Tuning a helical minibinder against a DUF3800 protein

The starting design was a 68-residue minibinder that laid its first two helices against a DUF3800 domain-containing protein from Xanthomonadaceae. All structures and outcomes here were computed rather than measured, with each change judged from a predicted interface.

Target sequence, possibly one domain of the protein: MDLAFCYLDEAGCPGGLPTANSQIQPVFVLTGLLLPESRIRELTKEYVALKVKYYPAAFAHLNHDLEAMRVELKGAELKKDLRKYHGDPARKTAEHFLDDLIALVKKCEGKLVSRMWIKAVGQPFNGQAVYALTTQKFSNFFQIYLKEREARGLIVADFREPRANSVISHAIFSQKFKRGRKGDVYPSILESPLFGVSDNHAGLQIADILTSAIICPMATHVYCTGYVFSPHVNPKNKYIIQRYRARIRELEYRFFSERKKIYGISVDDKHGGRTVQSLWEWRA

Starting binder: QEFTAEFEFILKEFFDLFLEILEMNGSDDDDFLEDFEDFFEDFKDLMYFINGINFNFTAEELLDFLFQ

Predicted structure:
Amino acid sequence: MDLAFCYLDEAGCPGGLPTANSQIQPVFVLTGLLLPESRIRELTKEYVALKVKYYPAAFAHLNHDLEAMRVELKGAELKKDLRKYHGDPARKTAEHFLDDLIALVKKCEGKLVSRMWIKAVGQPFNGQAVYALTTQKFSNFFQIYLKEREARGLIVADFREPRANSVISHAIFSQKFKRGRKGDVYPSILESPLFGVSDNHAGLQIADILTSAIICPMATHVYCTGYVFSPHVNPKNKYIIQRYRARIRELEYRFFSERKKIYGISVDDKHGGRTVQSLWEWRA
Amino acid sequence: QEFTAEFEFILKEFFDLFLEILEMNGSDDDDFLEDFEDFFEDFKDLMYFINGINFNFTAEELLDFLFQ
């Protein structure tokens, strides 16, 4: 029996955007990283090696290389380095680390699903409902992915506050144990989402990095420039788009349903009604 | 029926998700109403769990609202 995992993470802010100058992030992003179980051991070992290779000072004085998993490189911090001036040593280090990380994810057959919400100023936005509904969407993607691979799987999310965990857990639990006409909506998903501390889970750490360091700042720049005037809309986010847009697109989970091609990465643009094509076709 | 702007946001997101799920699964038009009823029941359960909200309208009433 083949097994796979969907590692969930989010970036941005779940709150609404009251004004164009608000300190609230103008986007909210949920990402699922799909990984076959057979590649997790290789992914974990090589991910640890990449952390030590590029950030040796952060892992000095460790007694064992595997303790490096417990020192997390947060995507939000890597994002800050990627936005430094051209030639900055910290930027070069972050770029080389991320180049190798994305190559590793691809080598390990990693695939991405992601949904980027672009908020409209002064319009309602309920982040908790959006999170729950998007988790249901990603569970449908994951069910299709598992069926294609003749596999079963688990959704793994980062541990957060109990209320948020309960919402996601119940959203999937109720669909699995439904008594009505359809029964279990997700027969290949073993049970409702499990929650882990990211310290010892490469999949969760990598999902954070891809979502927070790359996807969220790309969406913020493409869809919010000229519209939102806050520190989150940093013009240096263009460096992230220029380097990583194509590599993220290469990881996109795609499948055919009734001869229609379905794409795993999408944008819900409440401000301009644009699609993800504005990101893919973005020009500086 | 009158809904708050926030509730209308949630209803629209729910309906958009439903249409996306139909597309993903290749569902045909013969099952549309039955599929919508199933998704609406899932949505009602979720809204009750999140906010304690009970809906007093049917799937048909919601469709009438969405297509008015």

Binder helix 1 ran from the target's P124 loop along the helix carrying L133 and K137, ending beside the strand residues S257 and K260. Helix 2 presented acidic side chains to the target's K178, R181 and K182, and hydrophobic ones to V167, H170 and A171. Throughout, residues numbered up to 68 are the binder's, and those above 100 are the target's.

The first mutant was A5W, at a helix 1 alanine that only grazed P124. It was predicted to weaken binding, so the starting design remained the running best. The tryptophan also only grazed P124, while F9 lost its contacts with P124 and N126. The bulky ring may have disturbed its neighbor one turn along the helix.

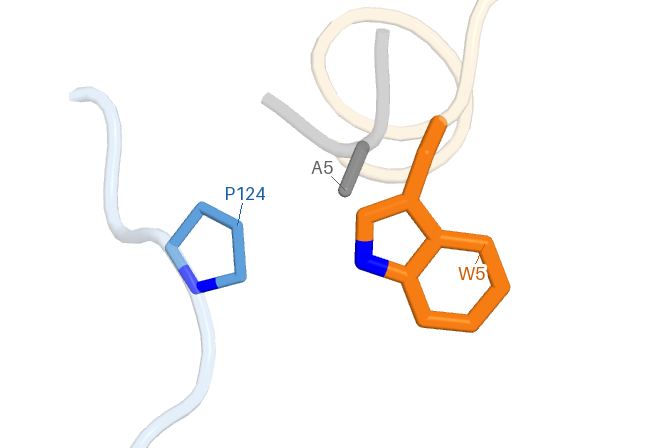
A5W beside target P124, with the old side chain in gray, the new one in orange and the target in blue. In every panel, a dashed line is a polar contact in that particular model; the text follows the consensus of the predictions, so the two can differ.

Next came N25H, at the end of helix 1, where the asparagine lay at the fringe of N140, I144 and S257. Predicted binding was essentially unchanged, and the change was not kept. The histidine hydrogen-bonded to N140 and rested against I144, but these contacts brought no clear benefit.

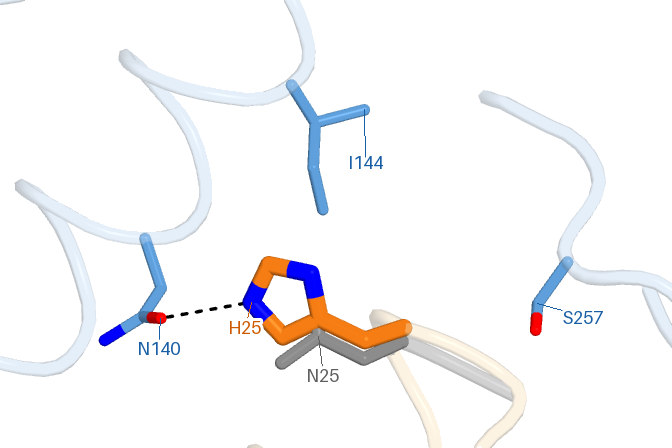
N25H with target N140, I144 and S257.

E13Q+D42E+I50D involved both helices. On helix 1, E13 had formed a salt bridge with K270 while sitting near the like-charged D268. On helix 2, D42 had paired with K178, and I50 had leaned on V167 with a backbone hydrogen bond to R163. The combination was predicted to destabilize the complex and was dropped. Q13 lay against W117 and hydrogen-bonded to K270, E42 kept its salt bridge and reached S174 and Q175, and D50 added a hydrogen bond to Q128. However, D45 let go of H170, and L46 of A171. A charge beside the hydrophobic V167 may have unsettled helix 2, though none of the three changes was tested alone.

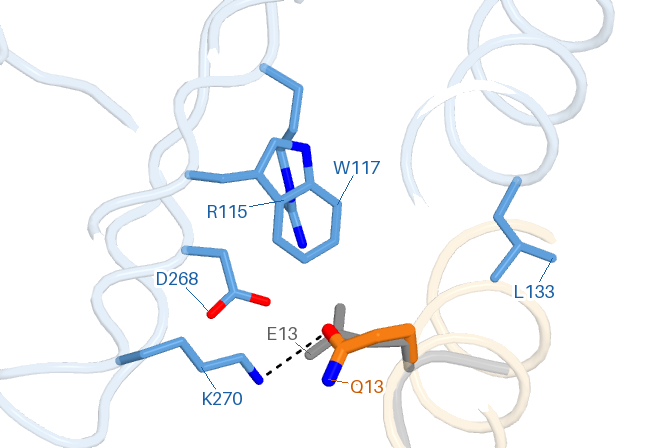
E13Q among target R115, W117, L133, D268 and K270.

In I10Y+E34M+D42M, the old isoleucine had nestled against N126 and A129, and the two helix 2 acids had formed salt bridges with R181 and K178, respectively. This mutant was predicted to be severely damaging and was discarded. The binder could not be placed reliably, so there were no new contacts to read. Crowding at position 10 and the removal of two charge pairs were both plausible causes.

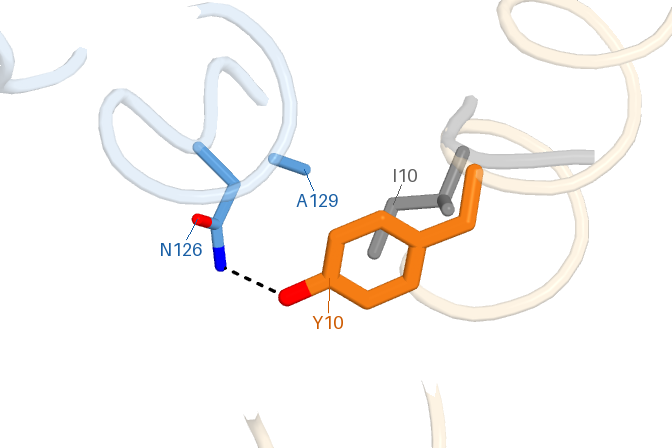
I10Y with target N126 and A129.

F9M replaced a helix 1 ring that touched P124, F125, N126 and V130. Predicted binding weakened, and the phenylalanine stayed. The methionine merely brushed P124, which suggested that a narrow, flexible chain could not cover this loop as a broad aromatic face did.

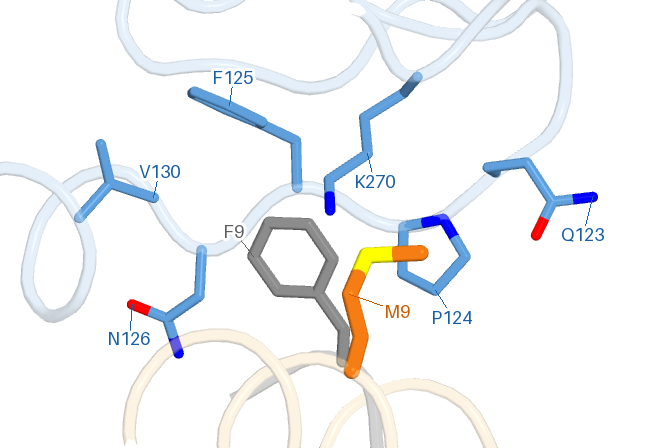
F9M near target P124, F125, N126, V130 and K270.

L17I altered a leucine in helix 1 that lay against L133 and K137. The change was predicted to strengthen binding and became the running best. Isoleucine kept both contacts and added R115. Nearby, I21 now met K137, M24 met I144, and N25 hydrogen-bonded to N140. Moving the branch closer to the backbone may have let this end of the helix settle more snugly.

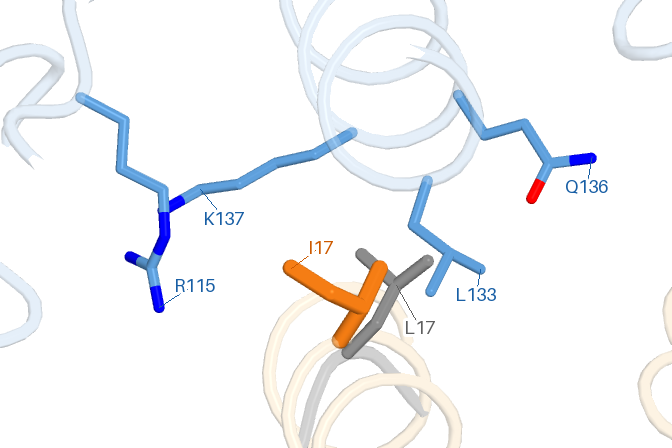
L17I with target R115, L133, Q136 and K137.

E13T addressed the glutamate that, in this background, touched W117 and paired with K270 while still lying close to D268. It was predicted to be advantageous and was carried forward with L17I. The threonine contacted both W117 and L133 and held K270 through a hydrogen bond, and I17 gained contact with W117. A small neutral side chain probably relieved the repulsion from D268 while fitting the hydrophobic neighbors, enough to outweigh the lost salt bridge.

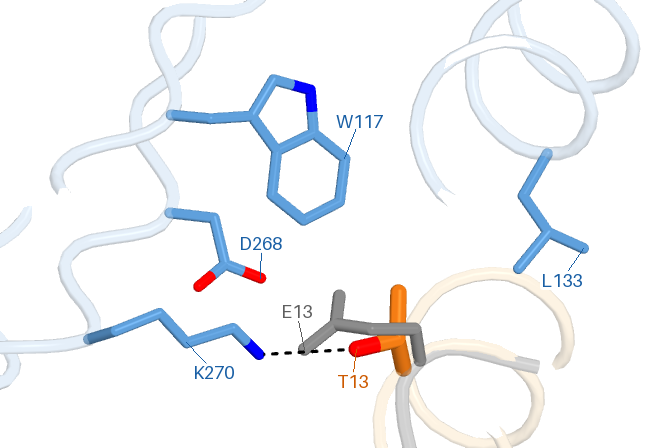
E13T with target W117, L133, D268 and K270.

Further along helix 1, I21M changed a residue resting on K137 and N140. The methionine was predicted to be tolerated, with no clear gain, so the running best stood. It kept both contacts and extended to Q136, suggesting that this spot had room for either hydrophobic shape.

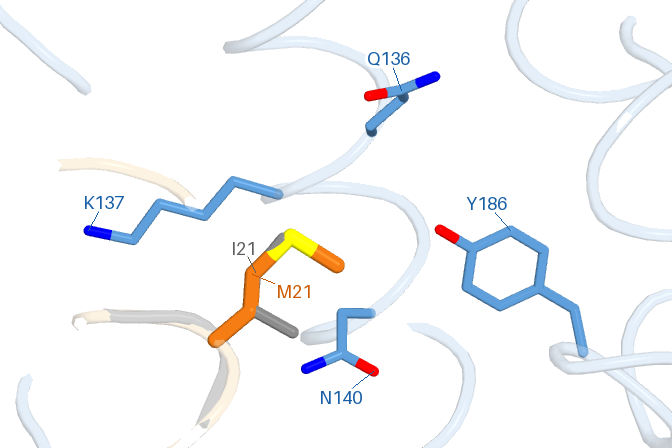
I21M with target Q136, K137, N140 and Y186.

I17E put an acid where the isoleucine contacted W117, L133 and K137. Binding was predicted to weaken, and I17 was retained. The glutamate formed a salt bridge with R115 and still touched W117 and L133, but it came near D268, and both it and I21 lost contact with K137. As at position 13, a salt bridge apparently could not pay for placing a carboxylate beside hydrophobic residues and another acid.

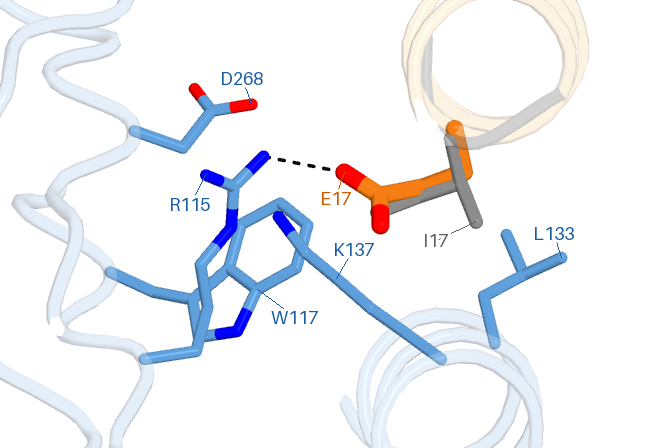
I17E among target R115, W117, L133, K137 and D268.

D31M swapped a helix 2 aspartate that only skimmed R181. Its predicted effect was neutral, and it was not adopted. The methionine found no lasting partner on the target, consistent with a position at the margin of the interface.

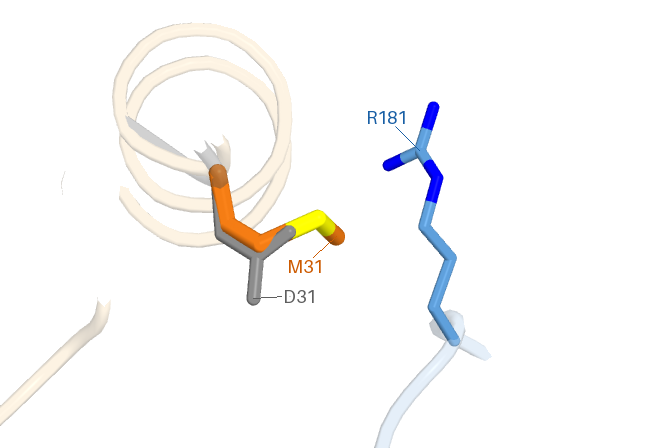
D31M near target R181.

E6V+E20D+F49Q changed three contacting residues: E6 had hydrogen-bonded to N126, E20 had bridged R115 and K137, and F49 had lain against S166 and H170. Together the changes were predicted to be damaging, and none was kept. D20 preserved both salt bridges, whereas V6 and Q49 made only glancing contact, and M24 lost I144. The thinner contacts at positions 6 and 49 offered a likely explanation, but the effects could not be separated.

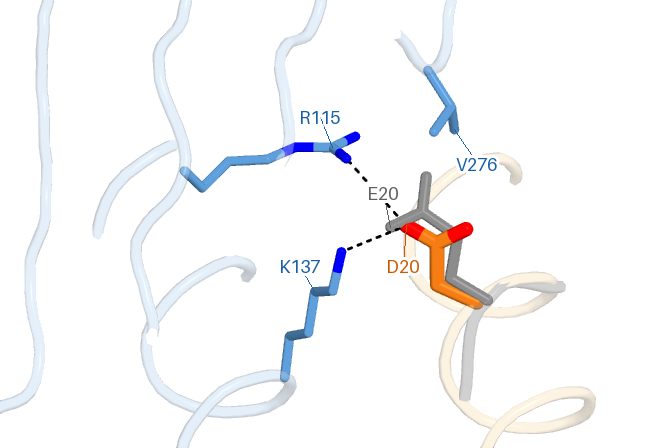
E20D with target R115, K137 and V276.

D16F+E23G+F39Y followed. D16 had sat near the like-charged D268, and F39 on helix 2 had no consistent target contact. E23 had rested on K260 and I262, with a salt bridge to K260 and a backbone hydrogen bond to S257. The mutant was predicted to destabilize the complex greatly and was rejected. No dependable binding arrangement emerged. Glycine would have removed the side-chain contacts at position 23 and could have frayed the helix, although either new aromatic residue might also have contributed.

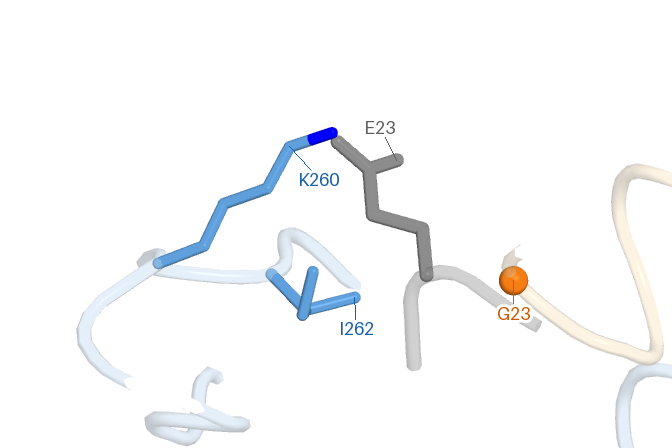
E23G with target K260 and I262.

In M24E+N51E+F57I, the methionine had contacted K137, N140, F141, I144 and F255, with a backbone hydrogen bond to S257. N51 on helix 2 had just reached Q128, and F57 lay in a loop with no regular target partner. This set was predicted to stabilize the complex, and all three changes joined the running best. E24 formed a salt bridge with K137 and a hydrogen bond with N140 while keeping F141, F255 and the backbone bond. E51 settled against Q128, and I57 still made no persistent contact. On helix 2, D38 gained a hydrogen bond to the R181 backbone, and D42 traded its K178 salt bridge for a hydrogen bond to S174. Glutamate may have suited position 24 because its carbon chain could meet the aromatic rings while its tip found polar partners, but the gain belonged to the set as a whole.

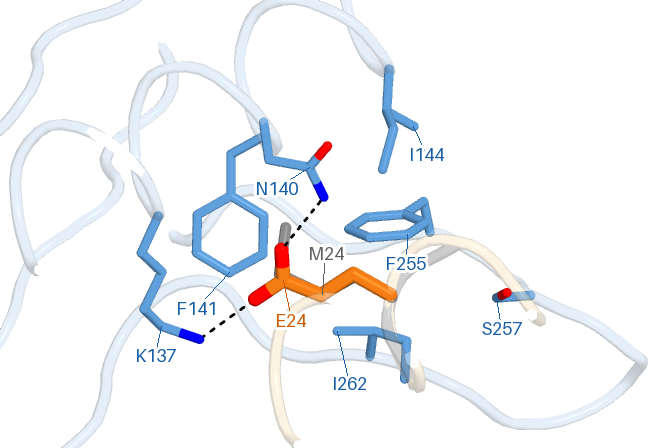
M24E among target K137, N140, F141, I144, F255 and S257.

E60K reversed a charge on helix 3, at a residue with no sustained target contact. Predicted binding stayed about the same, and E60 remained. The lysine did not engage the target either, which probably explained why its charge mattered little.

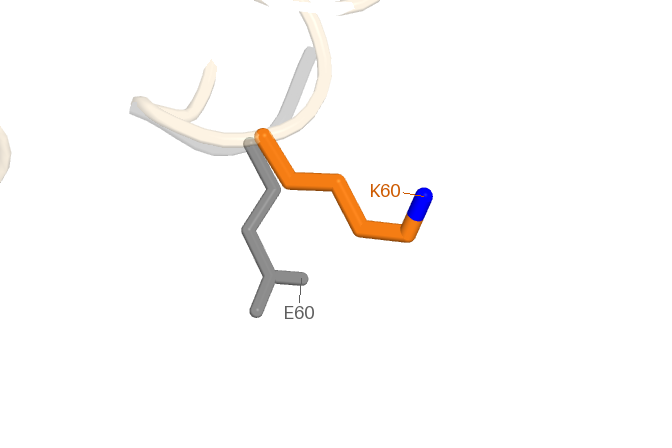
E60K, with no target residue close enough to be drawn.

E6Q+I21M+D35E made three conservative changes, where E6 had hydrogen-bonded to N126, I21 had touched K137 and D35 had paired with K182. It was predicted to weaken binding, leaving the running best in place. Q6 and E35 kept those interactions, while M21 shifted to N140 and I17 lost L133. Helix 2 regained the D42 salt bridge to K178 but gave up its hydrogen bonds to S174 and the R181 backbone. These mixed shifts gave no clear cause, particularly as I21M alone had been neutral in an earlier background.

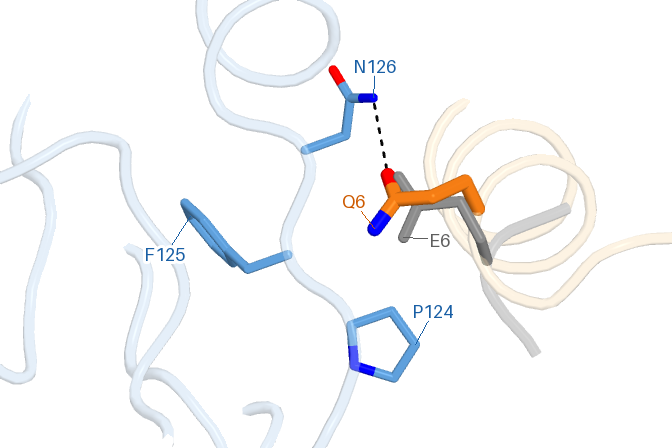
E6Q with target P124, F125 and N126.

The best design overall carried E13T+L17I+M24E+N51E+F57I. It was predicted to bind far better than the starting design, with a confidently modelled interface.

Final binder: QEFTAEFEFILKTFFDIFLEILEENGSDDDDFLEDFEDFFEDFKDLMYFIEGINFNITAEELLDFLFQ

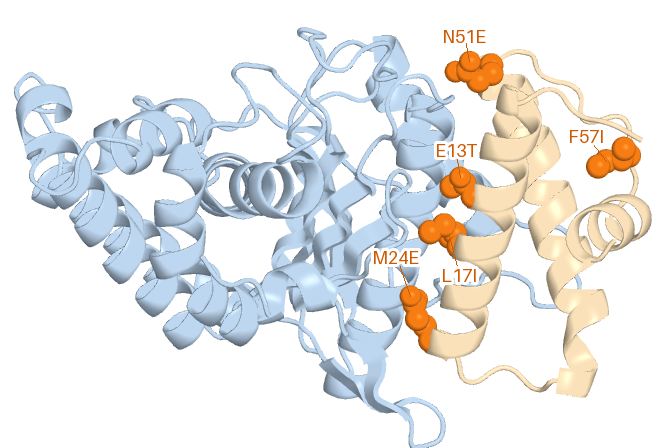
The whole final complex, with the target in pale blue, the binder in pale orange and the side chains that differ from the start as orange spheres.

For this target, the predictions favored a helix 1 with an aromatic ring at position 9 against the P124 loop, followed by compact, uncharged side chains over W117 and L133: threonine at 13 and isoleucine at 17. Those preferences each rested on single changes. Position 21 accepted isoleucine or methionine when changed alone. Around it, the favored design used acids, with E20 facing R115 and K137, E23 facing K260, and E24 facing K137 and N140. Helix 2 offered acids at 34, 35, 37, 38 and 42 to the basic loop from K178 to K182, and hydrophobic residues at 46, 49 and 50 to the helix around V167 and H170. Support for these acidic and helix 2 positions came from contacts and combined changes, so it was less direct.

The predictions argued against acids at 13 or 17 near D268, even where they formed a salt bridge, and against tryptophan at 5 or methionine at 9. The largest predicted losses came from combinations that removed salt-bridging acids at 23, or at 34 and 42, while introducing new aromatic residues elsewhere. Changes at 25, 31 and 60 made little predicted difference.